# Mutating a minibinder against a glutamine amidotransferase domain

The target is the type-1 glutamine amidotransferase domain of the multifunctional tryptophan biosynthesis protein from *Cryptococcus neoformans* var. *neoformans* serotype D.

Target sequence: FTLLIDNYDSFTWNIYADLASVGGNPYVVRNDKITLKEIEGMFSDGELERIVISPGPGHPRTDSGVSRDVIAWGMGKLPILGVCMGLECIVDLLGGEIAYAGEIKHGKTSLVQHDSIGVFHNLPQFLSSTRYHSLSAQIQSLPSVLQVTSTTKESGVIMGVRHRTYTVEAVQYHPESCMSEGGRGLMANFIQMKGGKWGG

Starting binder: QKVKLTPEILDEMAESGVRIYRDEKGRYFLLNLLEGGDPDDLRHYKVYLYEDGHMIFLTLEEFERRFSEANATPYRPRR

Structure prediction before any mutation:
């Protein structure tokens, strides 16, 4: 199954429904209602196949509950997808800076160009993508273990990252939004990932 | 692959603002309004049909057709 860690986000149930609709078999738990030890147990039992870290209000360092610990534990063990604050959690955990993006977007769409790899496999270019953020990963401090996978066409704001070694990907925008293109396709690509490292 | 919408999941969806309708056949229509969206504008919702363990994404056209044919009523949370 897919574990969806809910950071108390308004859109968690859209992510749930998208994952369910593409065969991801999602199970939702809030970031303060499960322990890392319980998650380790699900993995050891062979039941847990992949993890999604939801959007959420606040800062990834202080307002993400168990999410940071789960990412640190799960890297190299199973696929992880971060959405919005989930991307911010991954970048911050790996020593990257999350700061003002130079623009504020609340319910607005931007065109996203991407690398057509991983979660973007077979997706059209210039996806109209819903944004609810003022913070983003900063290119000048992005850890060398992360590669940029997508950016806004007009402003060059980082919209996606991928770990070069581990099956960890993230997007800053909301692929689950009704105004976003290709969101179910992105989730379908993610659920096909297996194991914790690219190439096996 | 089948998904189980338990009463607990349905209640949490409803409490989070998902509009839920249930028909006589036990199917659920799930409508989630985008944040800041117009509640009277169906283009501002993402819509799914839950039927026989399957979550099915619906276009607006598919939703309007299937919902008009269903005798669906609002789901009332048990809590």

All structures and binding outcomes here are computed predictions, with no measurements behind them.

## Mutant 1

With the starting binder as the reference, is there any predicted binding penalty from N32T plus F57W?

Prediction: Yes, a large one. On the binder's strands, Thr32 keeps the hydrogen bond to target Asn14, and Trp57 still rests against target Arg184. Binder Tyr48 stops packing against target Asp18, while binder Lys46 gains target Ser177. These small changes do not explain the drop.

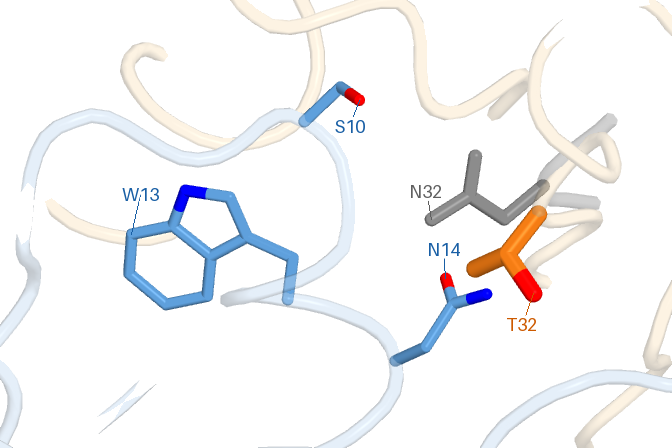
N32T beside target Ser10, Trp13 and Asn14, with the old side chain gray, the new one orange and target residues blue. Only one of the repeated predictions is pictured each time, with dashes for its possible hydrogen bonds; the text follows the consensus of the predictions, so the two can differ.

## Mutant 2

Suppose M55Y were present. Would the modelled binder be a poorer one?

Prediction: Yes, far poorer. Met55, on the binder's fourth strand, lies against Ala17, Ala20 and Ser21 of a target helix. With tyrosine, no reliable binding pose emerges. A flexible methionine may fit these small residues better than a rigid ring.

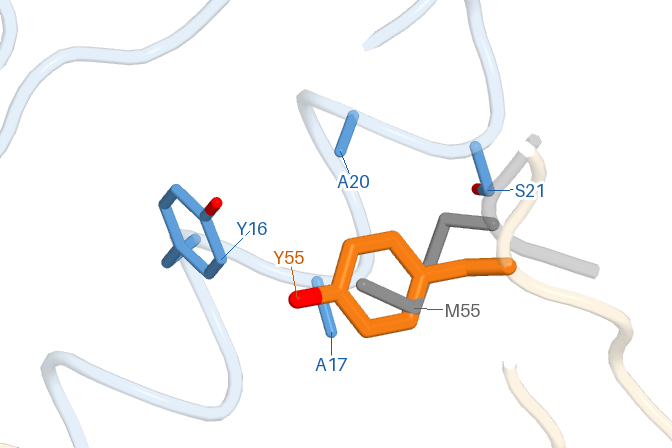
M55Y beside target Ala17, Ala20 and Ser21.

## Mutant 3

True or false: combining K2R, M13F and F57Y strengthens predicted binding.

Prediction: False; it gets much weaker. In the reference, loop residue Lys2 grazes target Asn25, helical Met13 contacts target Trp13 and Tyr16, and Phe57 meets target Arg184. The mutant cannot be placed with confidence. Phe13 might crowd the target's aromatic pair, but no mutation is isolated.

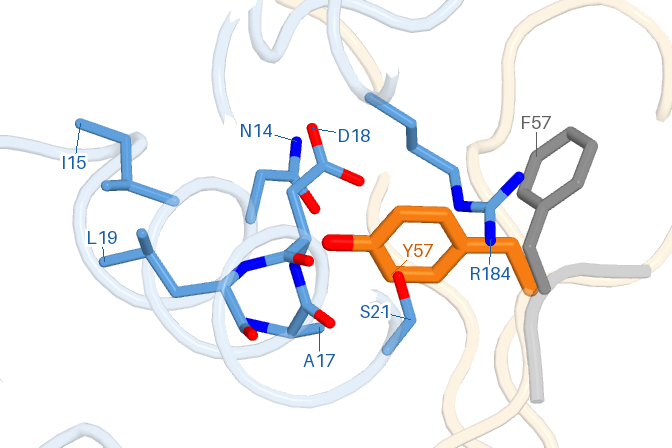
F57Y overlaid on the reference pose, near target Asp18, Ser21 and Arg184.

## Mutant 4

True or false: the K46I mutant would outperform the reference in computed binding.

Prediction: False; it would fall far short. Lys46, on the binder's third strand, forms a salt bridge with target Asp18, hydrogen-bonds to the target's Glu176 backbone and touches its Asn14 and Cys178. Isoleucine can make neither polar interaction, which probably explains why no dependable pose remains.

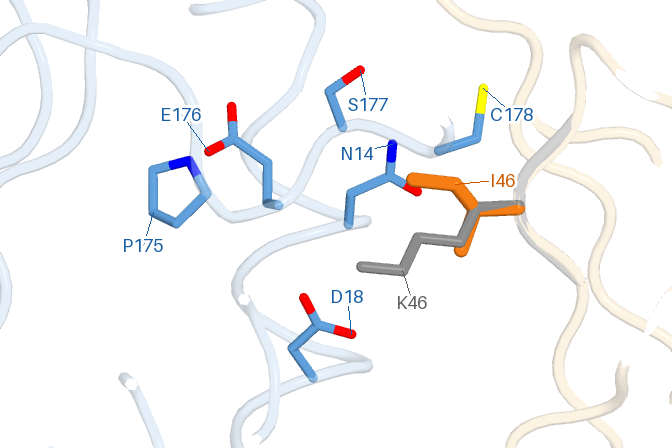
K46I overlaid on the reference pose, near target Asp18, Glu176 and Cys178.

## Mutant 5

Could F57N cost the binder some of its predicted grip?

Prediction: No, the grip tightens. Binder Phe57 packs against target Arg184, whereas Asn57 only brushes that residue and target Asp18. Elsewhere, binder Gln1 reaches target Gly23, and binder Tyr48 gains a hydrogen bond to the target's Asn14 backbone, so the benefit may be indirect. F57N joins the reference.

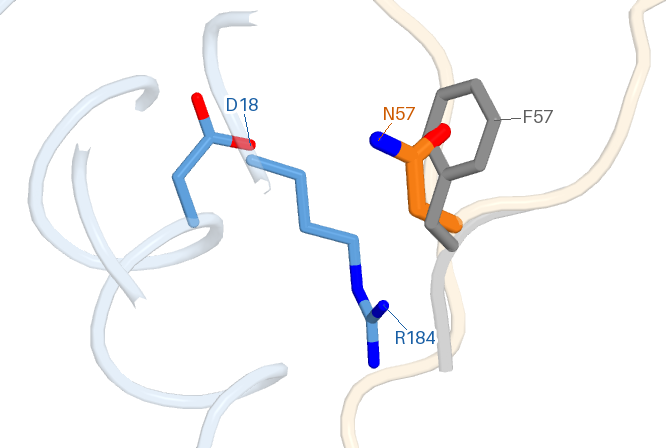
F57N beside target Asp18 and Arg184.

## Mutant 6

Is E12F plus L34I likely to strengthen modelled binding?

Prediction: No, it probably weakens it greatly. On the binder's first helix, Phe12 keeps the contact with target Trp13 and adds target Arg30, and binder Val18 also meets Trp13. However, isoleucine at binder loop position 34 trades leucine's contacts with target Tyr132, Cys178 and Met179 for target Phe11. That trade is a plausible cause, though neither mutation is tested alone.

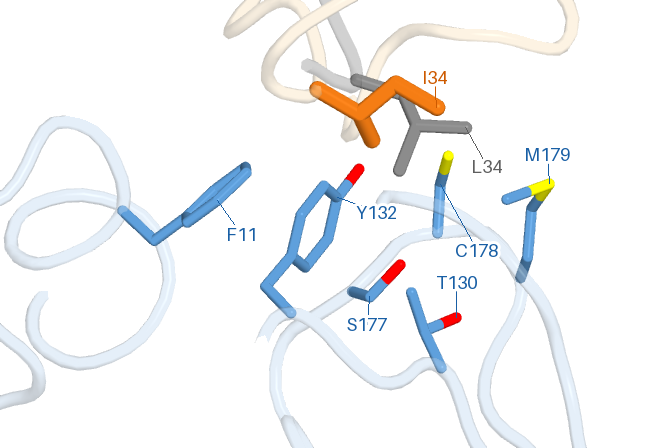
L34I among target Phe11, Tyr132, Cys178 and Met179.

## Mutant 7

Is any binding penalty expected from N32H?

Prediction: Yes, a heavy one. Asn32, on the binder's second strand, hydrogen-bonds to target Asn14 and the backbone of target Ser10. With histidine, the binder's placement becomes uncertain. The polar ring may fail to reproduce those bonds while offering too little packing in return.

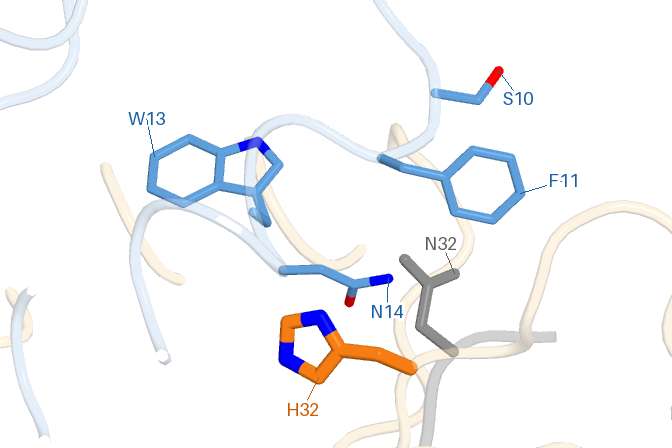
N32H beside target Ser10, Trp13 and Asn14.

## Mutant 8

Suppose Q1N and E12V were present. Would predicted binding be poorer?

Prediction: Yes, much poorer. Shortening the binder's terminal Gln1 to asparagine leaves only a glancing contact with target Gly23. Binder Val12 touches target Trp13 as glutamate does, and binder Val18 joins it. The contacts offer no clear reason for so large a loss.

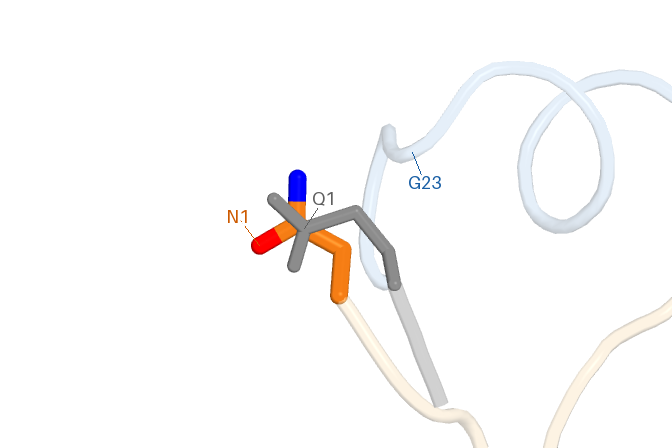
Q1N beside target Gly23.

## Mutant 9

True or false: N32F with E35P strengthens computed binding.

Prediction: True, binding improves. Binder Phe32 exchanges asparagine's hydrogen bonds for packing across target Trp13, Asn14 and Ala17. In the following loop, Pro35 retains glutamate's contacts with target Phe11 and Tyr132, including the backbone hydrogen bond to Tyr132, and swaps target His106 for Ser10.

Binder Ser16 and Tyr48 lose hydrogen bonds to target Trp13 and Asn14, respectively, and binder Lys46 leaves Asn14. Broader nonpolar packing and a stiffer loop may outweigh these losses, though the credit cannot be divided. Both mutations enter the reference.

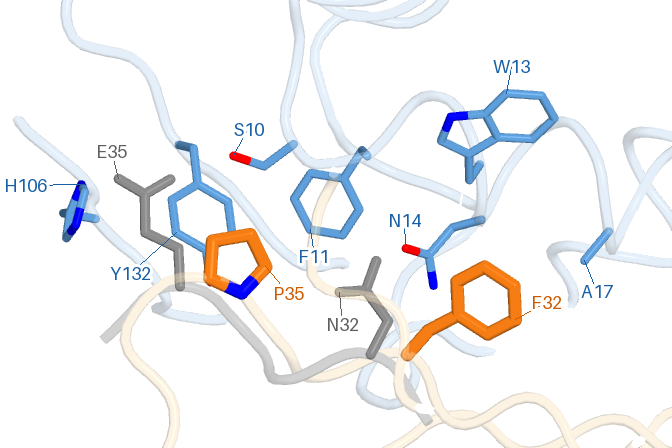
N32F and E35P among target Phe11, Trp13, Asn14, Ala17 and Tyr132.

## Mutant 10

True or false: the M55R mutant would beat the reference in predicted binding.

Prediction: False; it would do far worse. Binder Met55 covers target Ala17, Ala20 and Ser21, and the arginine mutant finds no convincing pose. This mostly nonpolar patch probably accommodates a bulky, charged group poorly.

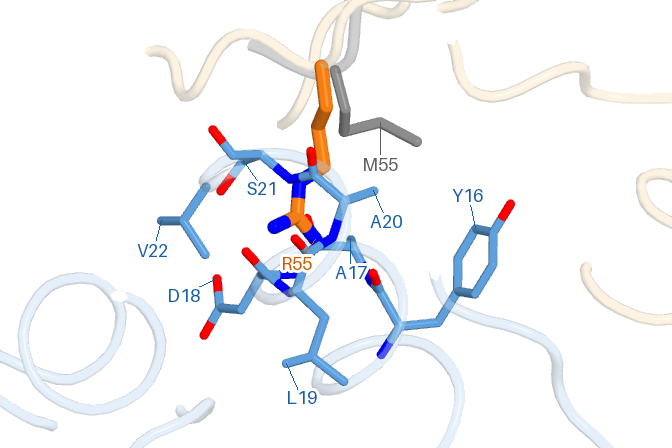
M55R overlaid on the reference pose, near target Ala17, Ala20 and Ser21.

## Mutant 11

Could Q1Y plus K46Q cost the binder some modelled grip?

Prediction: Yes, the grip loosens sharply. Binder Tyr1 packs against target Gly23, which Gln1 now only skims. Binder Gln46 hydrogen-bonds to target Asp18 but gives up lysine's salt bridge and its contacts with target Glu176 and Cys178.

Binder Leu34 also loses target Tyr132 and Cys178, while binder Pro35 gains target Thr130 and Ser177 but loses its backbone hydrogen bond. Given K46I, losing lysine is the likelier cause.

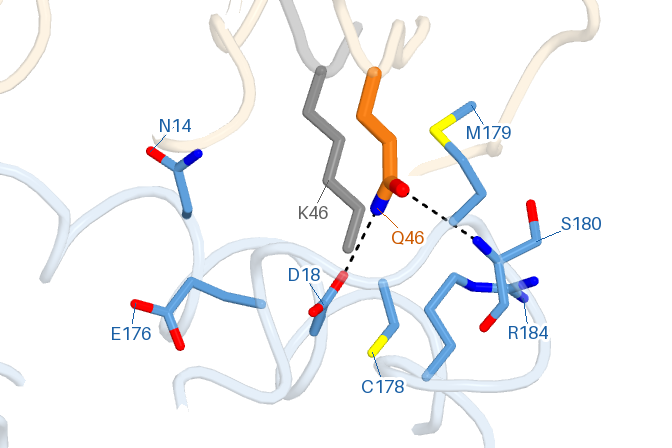
K46Q beside target Asp18, Glu176 and Cys178.

## Mutant 12

Are F32L, L34V and P35W together likely to strengthen predicted binding?

Prediction: No, they probably weaken it severely. The reference's Phe32, Leu34 and Pro35 span the target from Trp13 to Tyr132 and Met179, and the mutant has no trustworthy pose. Smaller residues at 32 and 34 may leave gaps, or Trp35 may crowd the loop, but these effects cannot be separated.

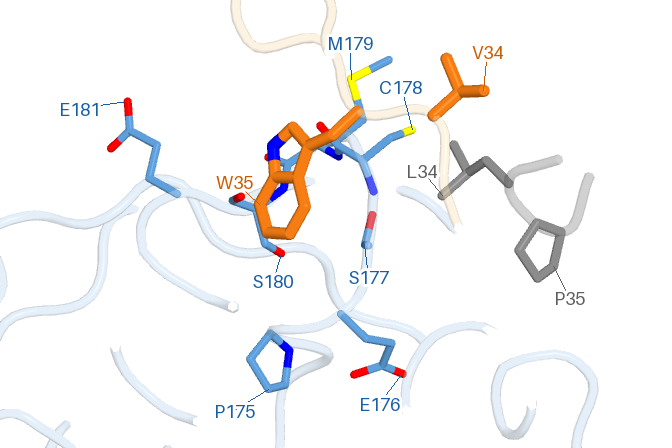
L34V and P35W overlaid on the reference pose, near target Ser177, Cys178 and Met179.

## Mutant 13

Is there any computed binding penalty from I9D plus K46L?

Prediction: Yes, a steep one. I9D puts a charge where the binder's helical Ile9 meets target Trp13, and K46L removes the amine that engages target Asp18 and Glu176. Either could explain why the complex can no longer be modelled confidently.

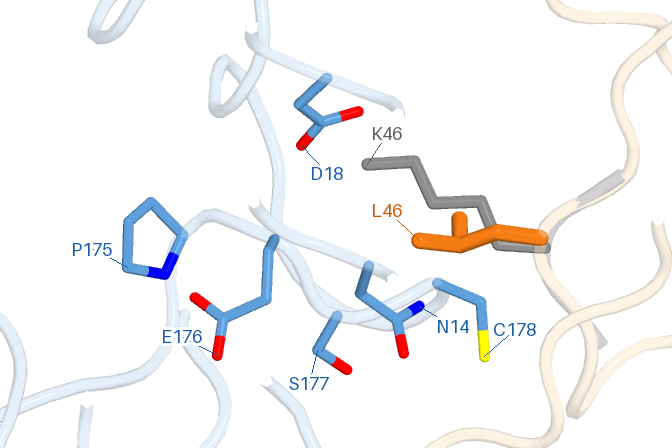
K46L overlaid on the reference pose, near target Asp18, Glu176 and Cys178.

## Mutant 14

Suppose Y48F were present. Would the binder be expected to bind more poorly?

Prediction: No, about as well as before. On the binder's third strand, Phe48 loses tyrosine's hydrogen bond to target Asp18, but still packs against target Ala17 and Asp18 and adds Ser21. The hydroxyl appears dispensable. The reference keeps Tyr48.

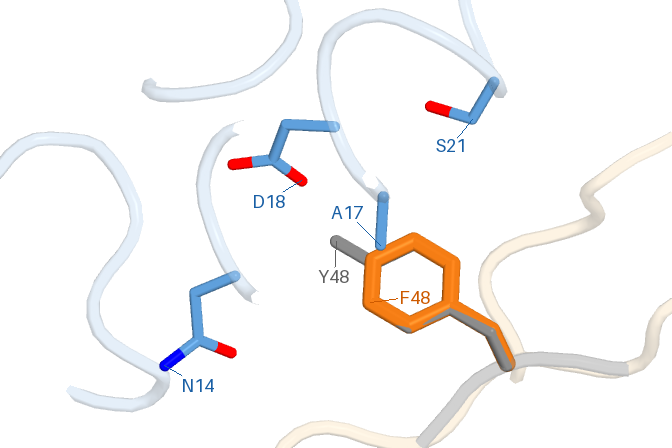
Y48F beside target Ala17, Asp18 and Ser21.

## Mutant 15

True or false: combining R43W, Y48F and N57Y strengthens modelled binding.

Prediction: True, it improves. Binder loop residue Trp43, like the arginine it replaces, only grazes target Cys178 and Met179, but neighboring binder His44 now packs against Met179. Binder Phe48 again trades a hydrogen bond for contact with target Ser21, and binder Tyr57 keeps asparagine's contact with target Arg184.

Since Y48F alone is neutral, the gain presumably involves R43W, N57Y or the combination. All three are carried forward.

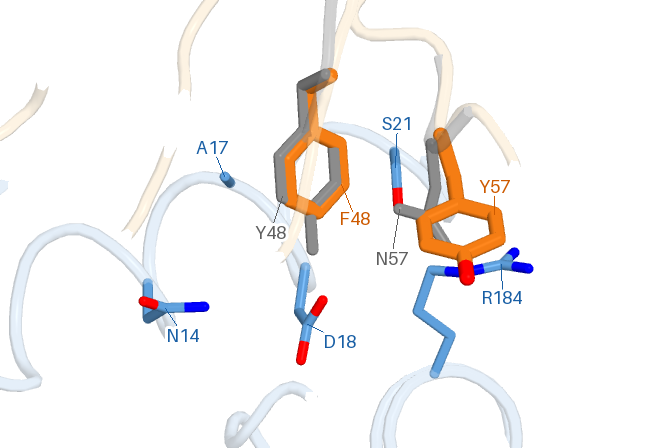
Y48F and N57Y beside target Ala17, Asp18, Ser21 and Arg184.

## Mutant 16

True or false: a mutant with K46D and M55K would outperform the reference in predicted binding.

Prediction: False; it would underperform. The binder shifts on the target. Its Asp46 abandons lysine's salt bridge and hydrogen-bonds to target Tyr132, Ser177 and the Cys178 backbone. Binder Lys55 takes over the bridge to target Asp18 and bonds to target Asn14, keeping only Ala17 of methionine's partners.

Despite further gains at binder Ile9 and Ser16, binder Leu5 and Met13 lose target Tyr16, and binder Phe32 loses target Ala17. The new polar bonds apparently do not repay the lost packing.

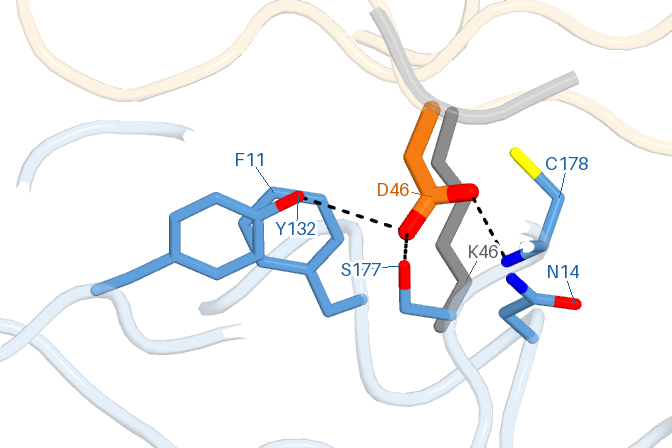
K46D near target Tyr132, Ser177 and Cys178, with the reference overlaid on the mutant's pose.

## What the target wants from a binder

The best design is mutant 15, predicted to bind far better than the start. Its net mutations are N32F, E35P, R43W, Y48F and F57Y.

Final binder: QKVKLTPEILDEMAESGVRIYRDEKGRYFLLFLLPGGDPDDLWHYKVFLYEDGHMIYLTLEEFERRFSEANATPYRPRR

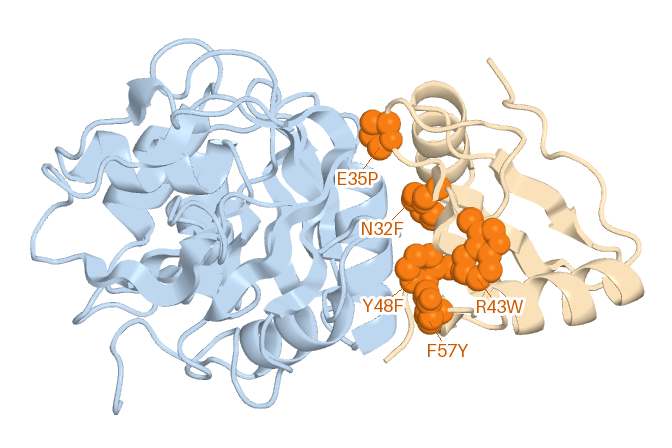
The final complex, with the target pale blue, the binder pale orange and side chains that differ from the start as orange spheres.

The predictions favor nonpolar cover for the target's helix. Binder Leu5, Ile9 and Met13 gather around target Trp13 and Tyr16, while binder Phe32, an aromatic ring at 48 and flexible Met55 surround target Ala17. They also favor lysine at binder position 46, linking target Asp18 to the Glu176 backbone. Binder Leu34 and Pro35 cover target Phe11, Tyr132, Cys178 and Met179. Binder position 57 seems to depend on context, with asparagine and tyrosine each appearing in an improved design.

The predictions argue against replacing binder Lys46, placing tyrosine or a positive charge at 55, or putting histidine at 32. Branched isoleucine and valine at 34 also look unfavorable, though that evidence comes only from combined mutations.